# A minibinder against a DUF6265 family protein

The target, a DUF6265 family protein from Alphaproteobacteria (possibly one domain of it): MPRPRLLAYAAIAFLACPSAHAGDFDWLTGHWRSEQGSKVSEEMWTNGEGGVYFAVNRSLKDGKTGNFEFIRITTGPDAAYIAQPGGGTPVAFPLVEHSASSAVFLKPDHDYPQKISYVRDGNRLTATISKADGADATSWAWTLVEE

The starting design, a 91-residue minibinder: MRKLIFFEGRYYPEKDLYFRVFFVYEEDDGEILLDLYRFYLKGGAELKTFSSKNLEEVIDVLEESMKEALKEAGVEDDEKIEEIIERLRKR

A model of the two together, with the target as the first chain:
């Protein structure tokens, strides 16, 4: 008897896109800061009011602003990390997984990075960028500034 | 040393135009510094800085910037402006 080869594979074509709900990224909210000598790196995240989290990433050297980046994370069925280096052209990285303290965003057709991840552990926040398969990874970390 | 007094960002989803953020710092000598960012969601950014030892001068600059941003966004009123100003006065 010939084996049926075709019909079972057609039924597998339905894929759900990842989504996020309001509040899913509340663990990012706050003022995050890293200091190494005269160099300061900061990332400041708003709350998710209106279904979007906004951030400014900036560097300071000797108290003077250097580079900056505007970031947002949108929620809903098409949740994404949207980066605007220097406030320039937006690049969206769709959400591919998240937890109560982590998130991963992926854009495989981008030159670099193709993957952006955040992980919070207590008062420490770590961001990692890489190629889609994790190659050429660079990480940096901040500490939550408490009032 | 520079101490962050206040950080605020505002976005009007109905207009989907820009994200406005500002930072207020105080230096050890009493100088108050204001950094104003306006980030356009389709691209573009504006940065303005201001400093004074007179808090009311800083508040005037901040209020003018927030009202100008509301006009550009076509938003007539924002209760958040008054709240922000009161928080700065009570720092």
């Amino acid at each position: 008897m010939p084996r049926p080869r075709l019909l079972a594979y057609a039924a597998i074509a339905f894929l759900a896109c990842p989504s996020a709900h309001a509040g899913d990224f509340d663990w990012l909210t706050g003022h995050w800061r890293s200091e190494q000598g005269s160099k300061v790196s900061e990332e400041m995240w708003t709350n998710g009011e209106g279904g979007v989290y906004f951030a400014v990433n900036r560097s300071l050297k000797d108290g003077k602003t250097g580079n900056f980046e505007f970031i947002r994370i949108t929620t809903g069925p098409d949740a994404a990390y949207i980066a605007q280096p220097g406030g320039g052209t937006p690049v969206a990285f769709p959400l591919v997984e998240h937890s109560a303290s982590s998130a991963v965003f992926l854009k495989p057709d981008h030159d670099y990075p193709q993957k952006i991840s955040y992980v919070r552990d207590g008062n420490r926040l770590t961001a990692t960028i890489s190629k889609a398969d994790g190659a050429d990874a660079t990480s940096w970390a901040w500490t939550l500034v408490e009032e | 040393m520079r101490k962050l007094i206040f950080f605020e960002g505002r976005y009007y989803p109905e207009k989907d135009l820009y994200f406005r953020v500002f930072f207020v710092y105080e230096e050890d000598d009493g100088e108050i510094l204001l950094d104003l960012y306006r980030f356009y969601l389709k691209g573009g950014a504006e940065l303005k800085t201001f400093s004074s030892k007179n808090l009311e001068e800083v508040i005037d600059v901040l209020e003018e910037s927030m009202k100008e941003a509301l006009k550009e966004a076509g938003v007539e009123d924002d209760e958040k402006i008054e709240e922000i100003i009161e928080r700065l006065r009570k720092r």

The site is one face of the target's β-sheet, with adjoining loops. On the target, M44, F54, V56, F68 and F70 form a hydrophobic surface, bordered by H31, R58, R72 and the stretch from Q84 to P90. The binder meets it with four strands of its own. Every structure and every effect on binding described here is computed, and none has been measured.

Each mutant is compared with the current lead, which at first is the starting design.

## Strand 1, strand 3 and the periphery

E8D, in the binder's first strand, is predicted to be neutral. Neither acid makes a lasting contact with the target, so shortening the side chain while keeping its charge has little to disturb. Binder Y25 slips off target R58 at no evident cost, and the lead is unchanged.

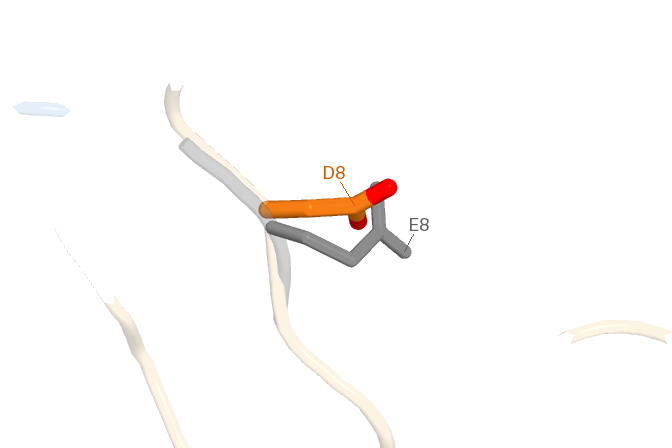
Binder substitution E8D, with the old side chain in gray and the new in orange; target residues, blue in these close-ups, are too distant to appear here. Only one of the repeated predictions is pictured each time, with dashes for its possible hydrogen bonds; some don't hold up in repeat predictions, and the text doesn't count them.

F39K, in strand 3, is predicted to be strongly deleterious. The binder's phenylalanine rests against target V56, F68, F70 and G87, and with lysine the complex can no longer be modelled with confidence. The likely cause is the loss of a broad nonpolar ring and the arrival of a charge in hydrophobic surroundings.

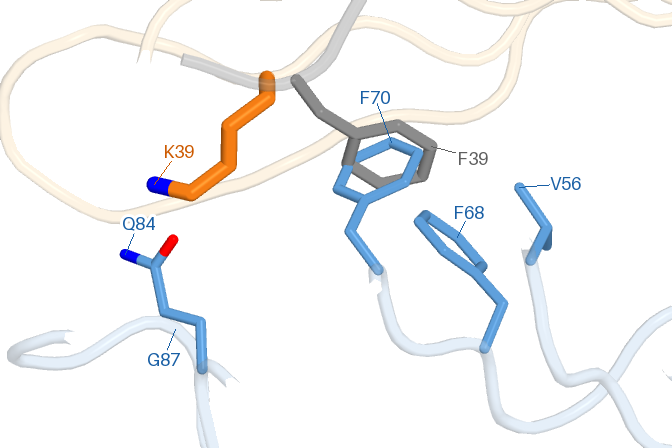
Binder F39K with target V56, F68, F70, Q84 and G87.

For L41E, in the loop after strand 3, the prediction is deleterious. Leucine lies against target F70 and R72, whereas glutamate only grazes target R72, Q84 and P90. An acid might seem a natural partner for the arginine, but no salt bridge forms there, which suggests that nonpolar contact serves this spot better. New contacts from binder F7 to target G30 and from binder K80 to target E49 do not make up the difference.

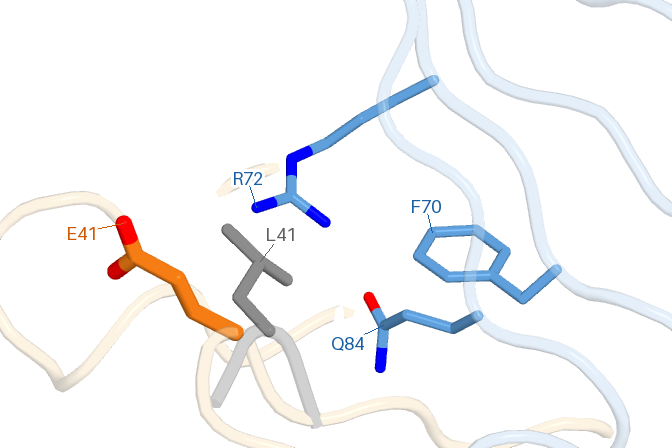
Binder L41E with target F70, R72 and Q84.

Y11L, in strand 1, comes out as neutral in the prediction. Leucine takes over the tyrosine's contact with target F54, so in this arrangement either hydrophobic side chain appears sufficient. Binder D35 gains a hydrogen bond to target T65, while binder Y37 loses its bond to target R58. The lead keeps Y11.

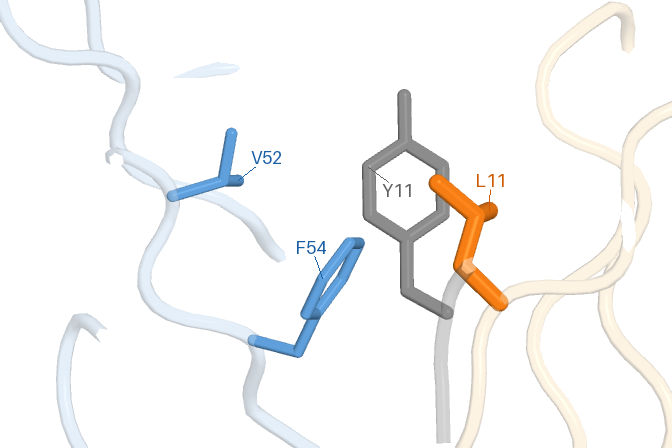
Binder Y11L with target V52 and F54.

K90R, in the binder's second helix, is also predicted to be neutral. One positive side chain replaces another at a position where neither engages the target, and the substitution is not kept.

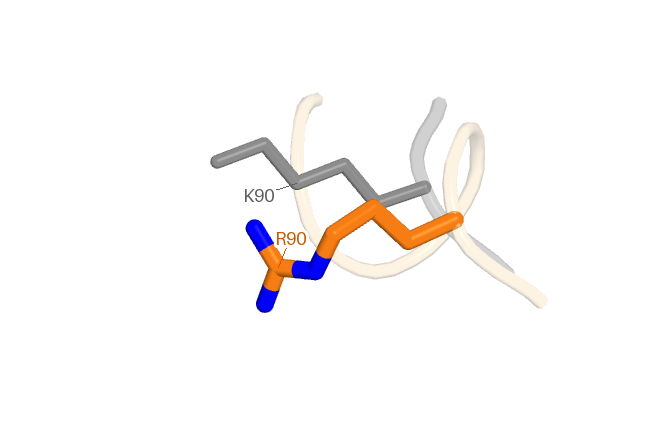
Binder K90R, with no target residue near enough to be drawn.

## Strands 3 and 4

F39Y is predicted to be deleterious, though less so than lysine at this position. Tyrosine still reaches target V56 and F70 but loses the phenylalanine's contacts with target F68 and G87. Binder L41 also leaves target F70, and the hydrogen bonds from binder R2 to the backbone of target G63 and from binder Y37 to target R58 disappear. Together, the two mutants suggest that this patch accommodates a polar group poorly, even on an aromatic ring.

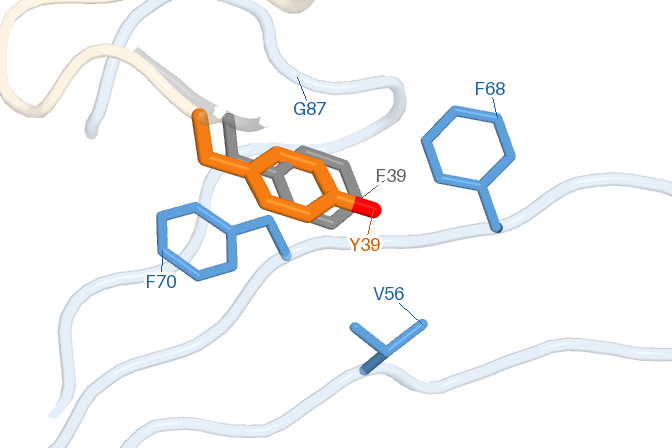
Binder F39Y with target V56, F68, F70 and G87.

With A45V, in strand 4, the predicted effect is neutral. Both side chains touch target F68, so there seems to be room for valine but no reward for it. Binder F7 gains contact with target H31, and binder R10 forms a salt bridge with target E49. In exchange, binder R2 loses its bond to target G63, and binder D35 and Y37 lose their polar links to target R58. Alanine stays.

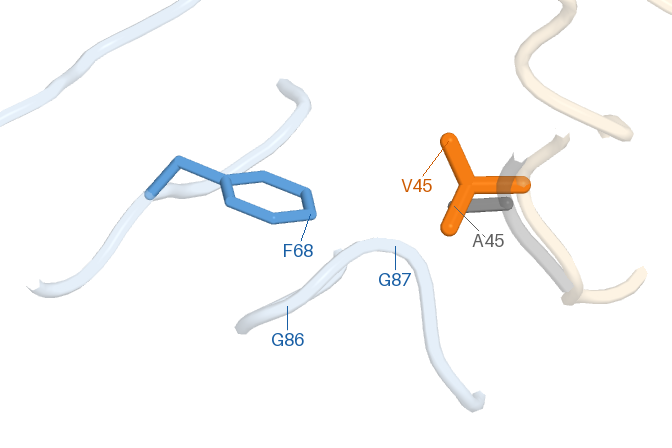
Binder A45V with target F68, G86 and G87.

Y37R, in strand 3, is predicted to be severely deleterious. The tyrosine lies against target F68 and hydrogen bonds to target R58, while the arginine mutant finds no reliable placement on the target. Removing the ring and putting a positive charge near target R58 could both contribute.

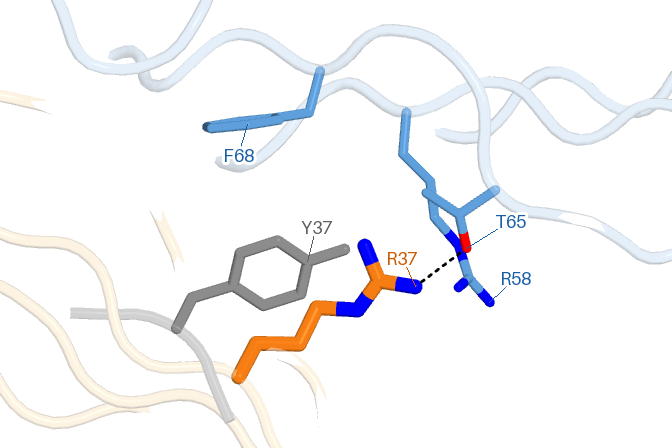
Binder Y37R with target R58, T65 and F68.

G44I, in strand 4, has a deleterious predicted effect. The backbone hydrogen bond between this position and target G87 survives, and the only contact lost is the bond from binder R2 to target G63. Since the neutral A45V loses that bond too, the contacts explain little. A β-branched residue may strain a backbone that suits glycine, and the lead retains G44.

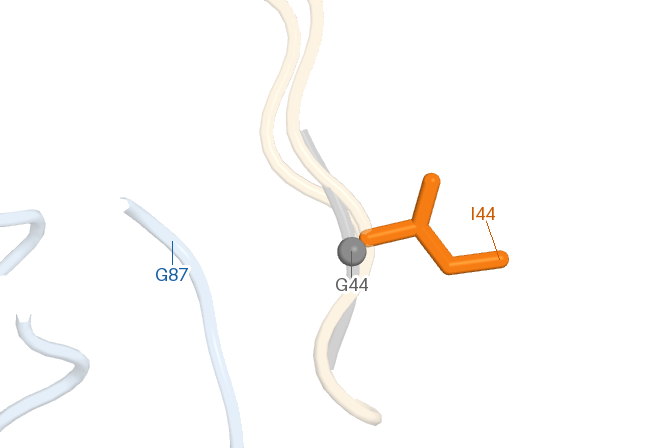
Binder G44I with target G87.

## Strands 1 and 2

L4K, in strand 1, is predicted to be beneficial and becomes the current lead. Leucine touches target H31, but lysine has no persistent partner, and the binder settles into a different position. Binder I5 now covers target H31, and binder Y18 meets target F54, while binder F19 leaves target F54 and F70. Binder R2 loses its bond to target G63, and binder K3 ends up near the like charge of target R33. The gain presumably comes from the overall rearrangement, since the lysine itself adds no contact.

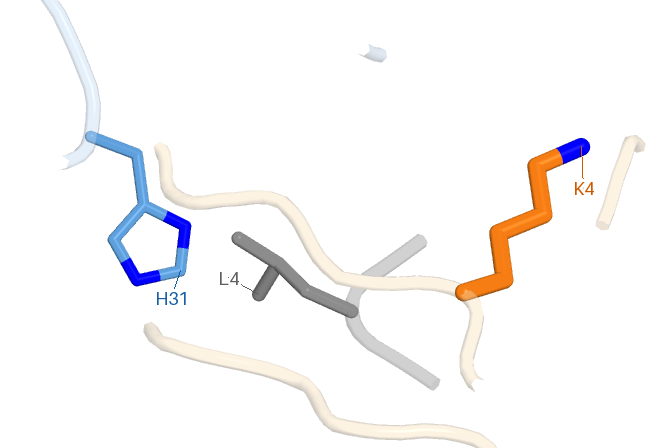
Binder L4K with target H31.

Y11L, now made on the L4K lead, is predicted to be deleterious. This time leucine fails to hold the tyrosine's contact with target F54, and the binder moves again. Binder Y18 gives up target F54 and F70 to binder F19, binder F23 returns to target M44, and binder K3 draws away from target R33. This resembles the starting arrangement, in which leucine is tolerated, so tyrosine may be needed specifically to support the newer one. The lead keeps Y11.

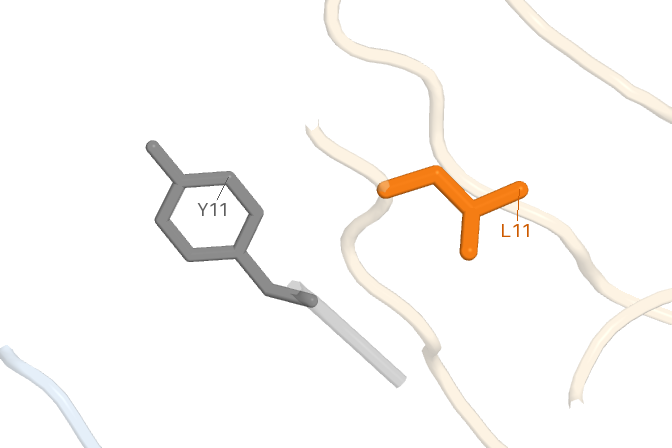
Binder Y11L, with the old binder superimposed on the new pose and no target residue close enough to show.

For R20F, in strand 2, the prediction is beneficial. Arginine lies across target V56 and hydrogen bonds to the backbone of target M44. Phenylalanine gives up that bond and makes nonpolar contact with both residues, plausibly a better match for this hydrophobic stretch than a charged group. Binder F7 also gains target T46, while binder L47 loses target F68. The current lead is now L4K/R20F.

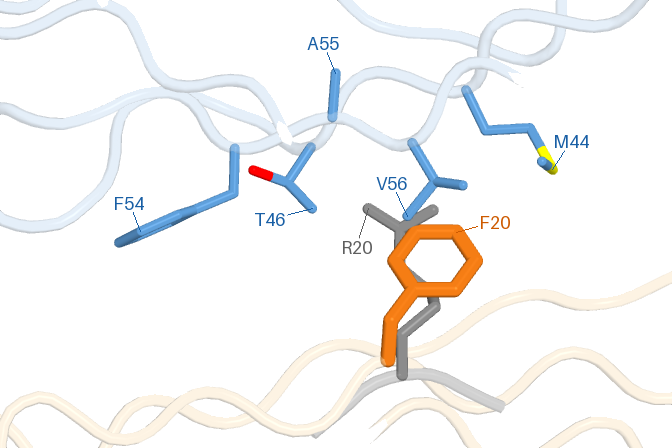
Binder R20F with target M44, T46, F54, A55 and V56.

## Strand 3 and its loop

Y37F is predicted to be neutral. The ring stays against target V56 and F68, and the hydroxyl's hydrogen bonds to target R58 and T65 are lost. Set beside Y37R, this suggests that the uncharged ring matters and the hydroxyl is dispensable. Tyrosine remains in the lead.

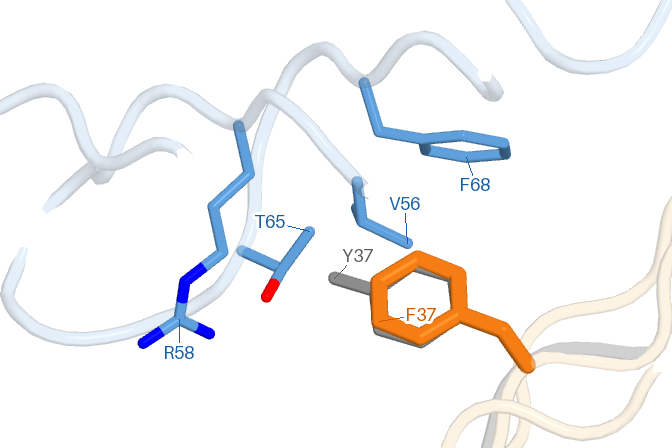
Binder Y37F with target V56, R58, T65 and F68.

Y40T, also in strand 3, is predicted to be highly deleterious. Both residues make the same backbone hydrogen bond to target Q84, so the contacts do not account for the result. The tyrosine side chain may support the binder's own fold, but that is conjecture.

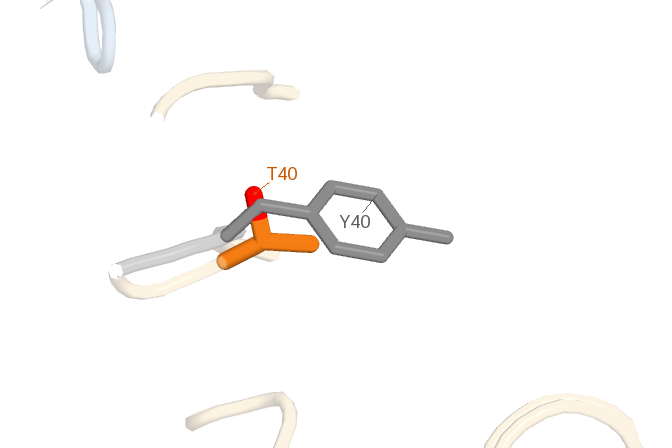
Binder Y40T, with no target residue within drawing distance.

K42V, in the following loop, likewise has a strongly deleterious predicted effect. Lysine and valine each only brush target P90. The losses lie further off, where binder F7 leaves target G30 and H31 and binder F20 leaves target M44. Valine may alter the loop's shape and with it the seating of the sheet, so the lead keeps its lysine.

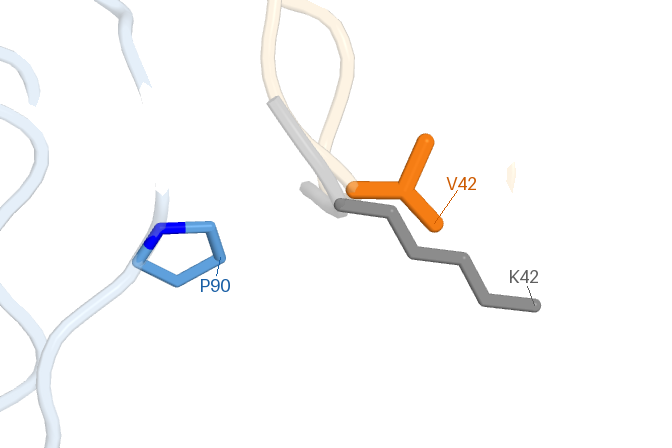
Binder K42V with target P90.

## Around target H31 and M44

F22I, in strand 2, is predicted to be beneficial. Phenylalanine touches target H31, M44 and R58, and the smaller isoleucine keeps M44 and R58 while releasing H31. Binder F20 now also reaches target A55, although binder Y37 loses its hydrogen bond to target R58. A compact, strand-favoring side chain may let the neighboring ring sit more snugly. L4K/R20F/F22I becomes the current lead.

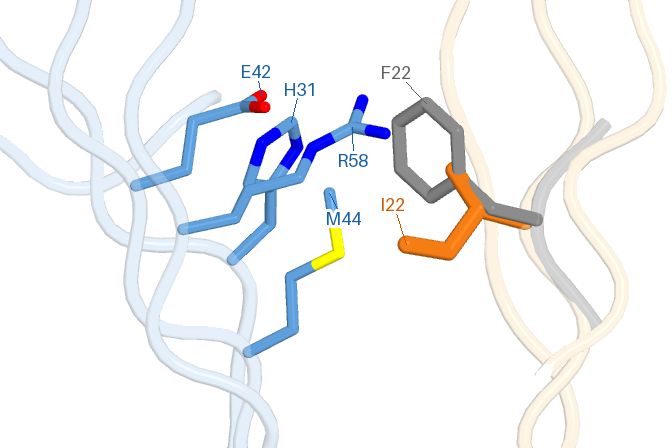
Binder F22I with target H31, E42, M44 and R58.

F7N, in strand 1, is predicted to be strongly deleterious. The phenylalanine spans target G30, H31, M44, W45 and T46, whereas asparagine offers only a hydrogen bond to target H31. Binder I5 and I22 also lose their contacts. New ones, from binder K4, V21 and F23 to target H31, V56 and R58 respectively, do not compensate for what is probably the loss of an anchor.

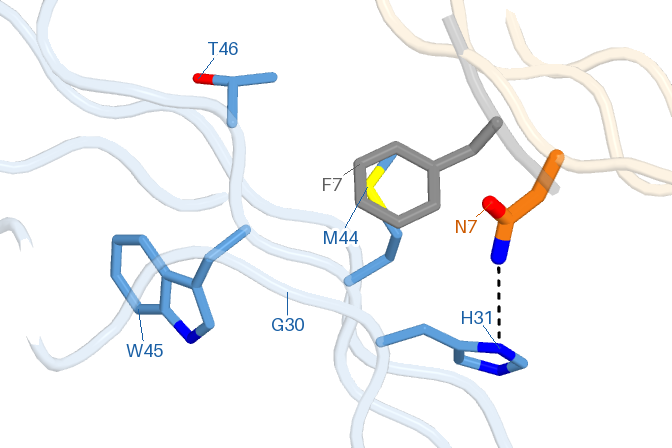
Binder F7N with target G30, H31, M44, W45 and T46.

F7L is predicted to be strongly deleterious as well. Leucine keeps only the contact with target M44, although binder F20 picks up target T46. With both a polar and an aliphatic replacement faring badly, the position appears to need the size and flat shape of a ring. F7 stays.

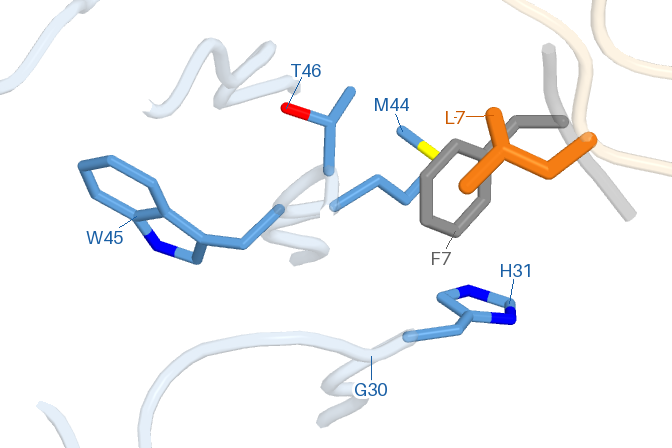
Binder F7L with target G30, H31, M44, W45 and T46.

## The resulting complex

The best design overall carries L4K/R20F/F22I: MRKKIFFEGRYYPEKDLYFFVIFVYEEDDGEILLDLYRFYLKGGAELKTFSSKNLEEVIDVLEESMKEALKEAGVEDDEKIEEIIERLRKR

It is predicted to bind far better than the starting design, and its interface is modelled with confidence.

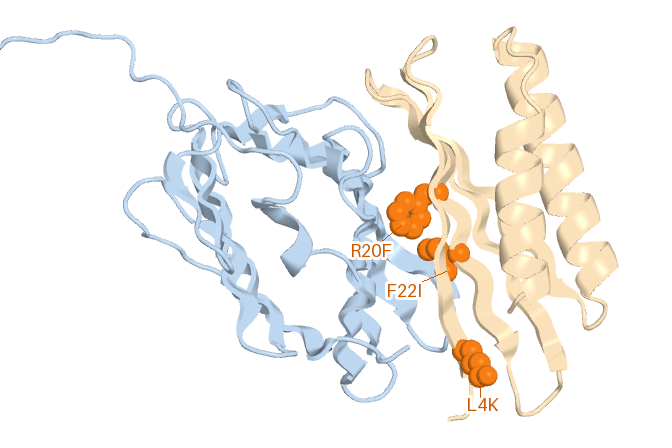
The whole final complex, with the target in pale blue, the binder in pale orange and the side chains that differ from the start as orange spheres.

## What the target wants

The predictions favor broad nonpolar coverage of the target's sheet. Binder F7 covers target G30, H31 and M44 through T46, and binder F39 covers target V56, F68, F70 and G87. Both are best kept as phenylalanine. Between them, the favored residues are phenylalanine at binder position 20, isoleucine at 22, and tyrosine or phenylalanine at 37. Binder Y11 and Y18 cover target F54, in the arrangement that follows L4K, and binder L41 is preferred to an acid beside target F70 and R72.

Around this core, the final model has a salt bridge from binder D35 to target R58, and backbone hydrogen bonds from binder Y40 and G44 to target Q84 and G87. The predictions favor retaining binder Y40, K42 and G44, even though their side chains do little or nothing directly at the interface. The substitutions tried at binder positions 8, 45 and 90 make no appreciable difference.

The predictions argue against a positive charge at binder position 37 or 39, a hydroxyl at 39, a smaller side chain at 7, and the β-branched replacements tried at 40, 42 and 44. They also suggest rechecking any neutral substitution once the binder has moved on the target, as Y11L shows.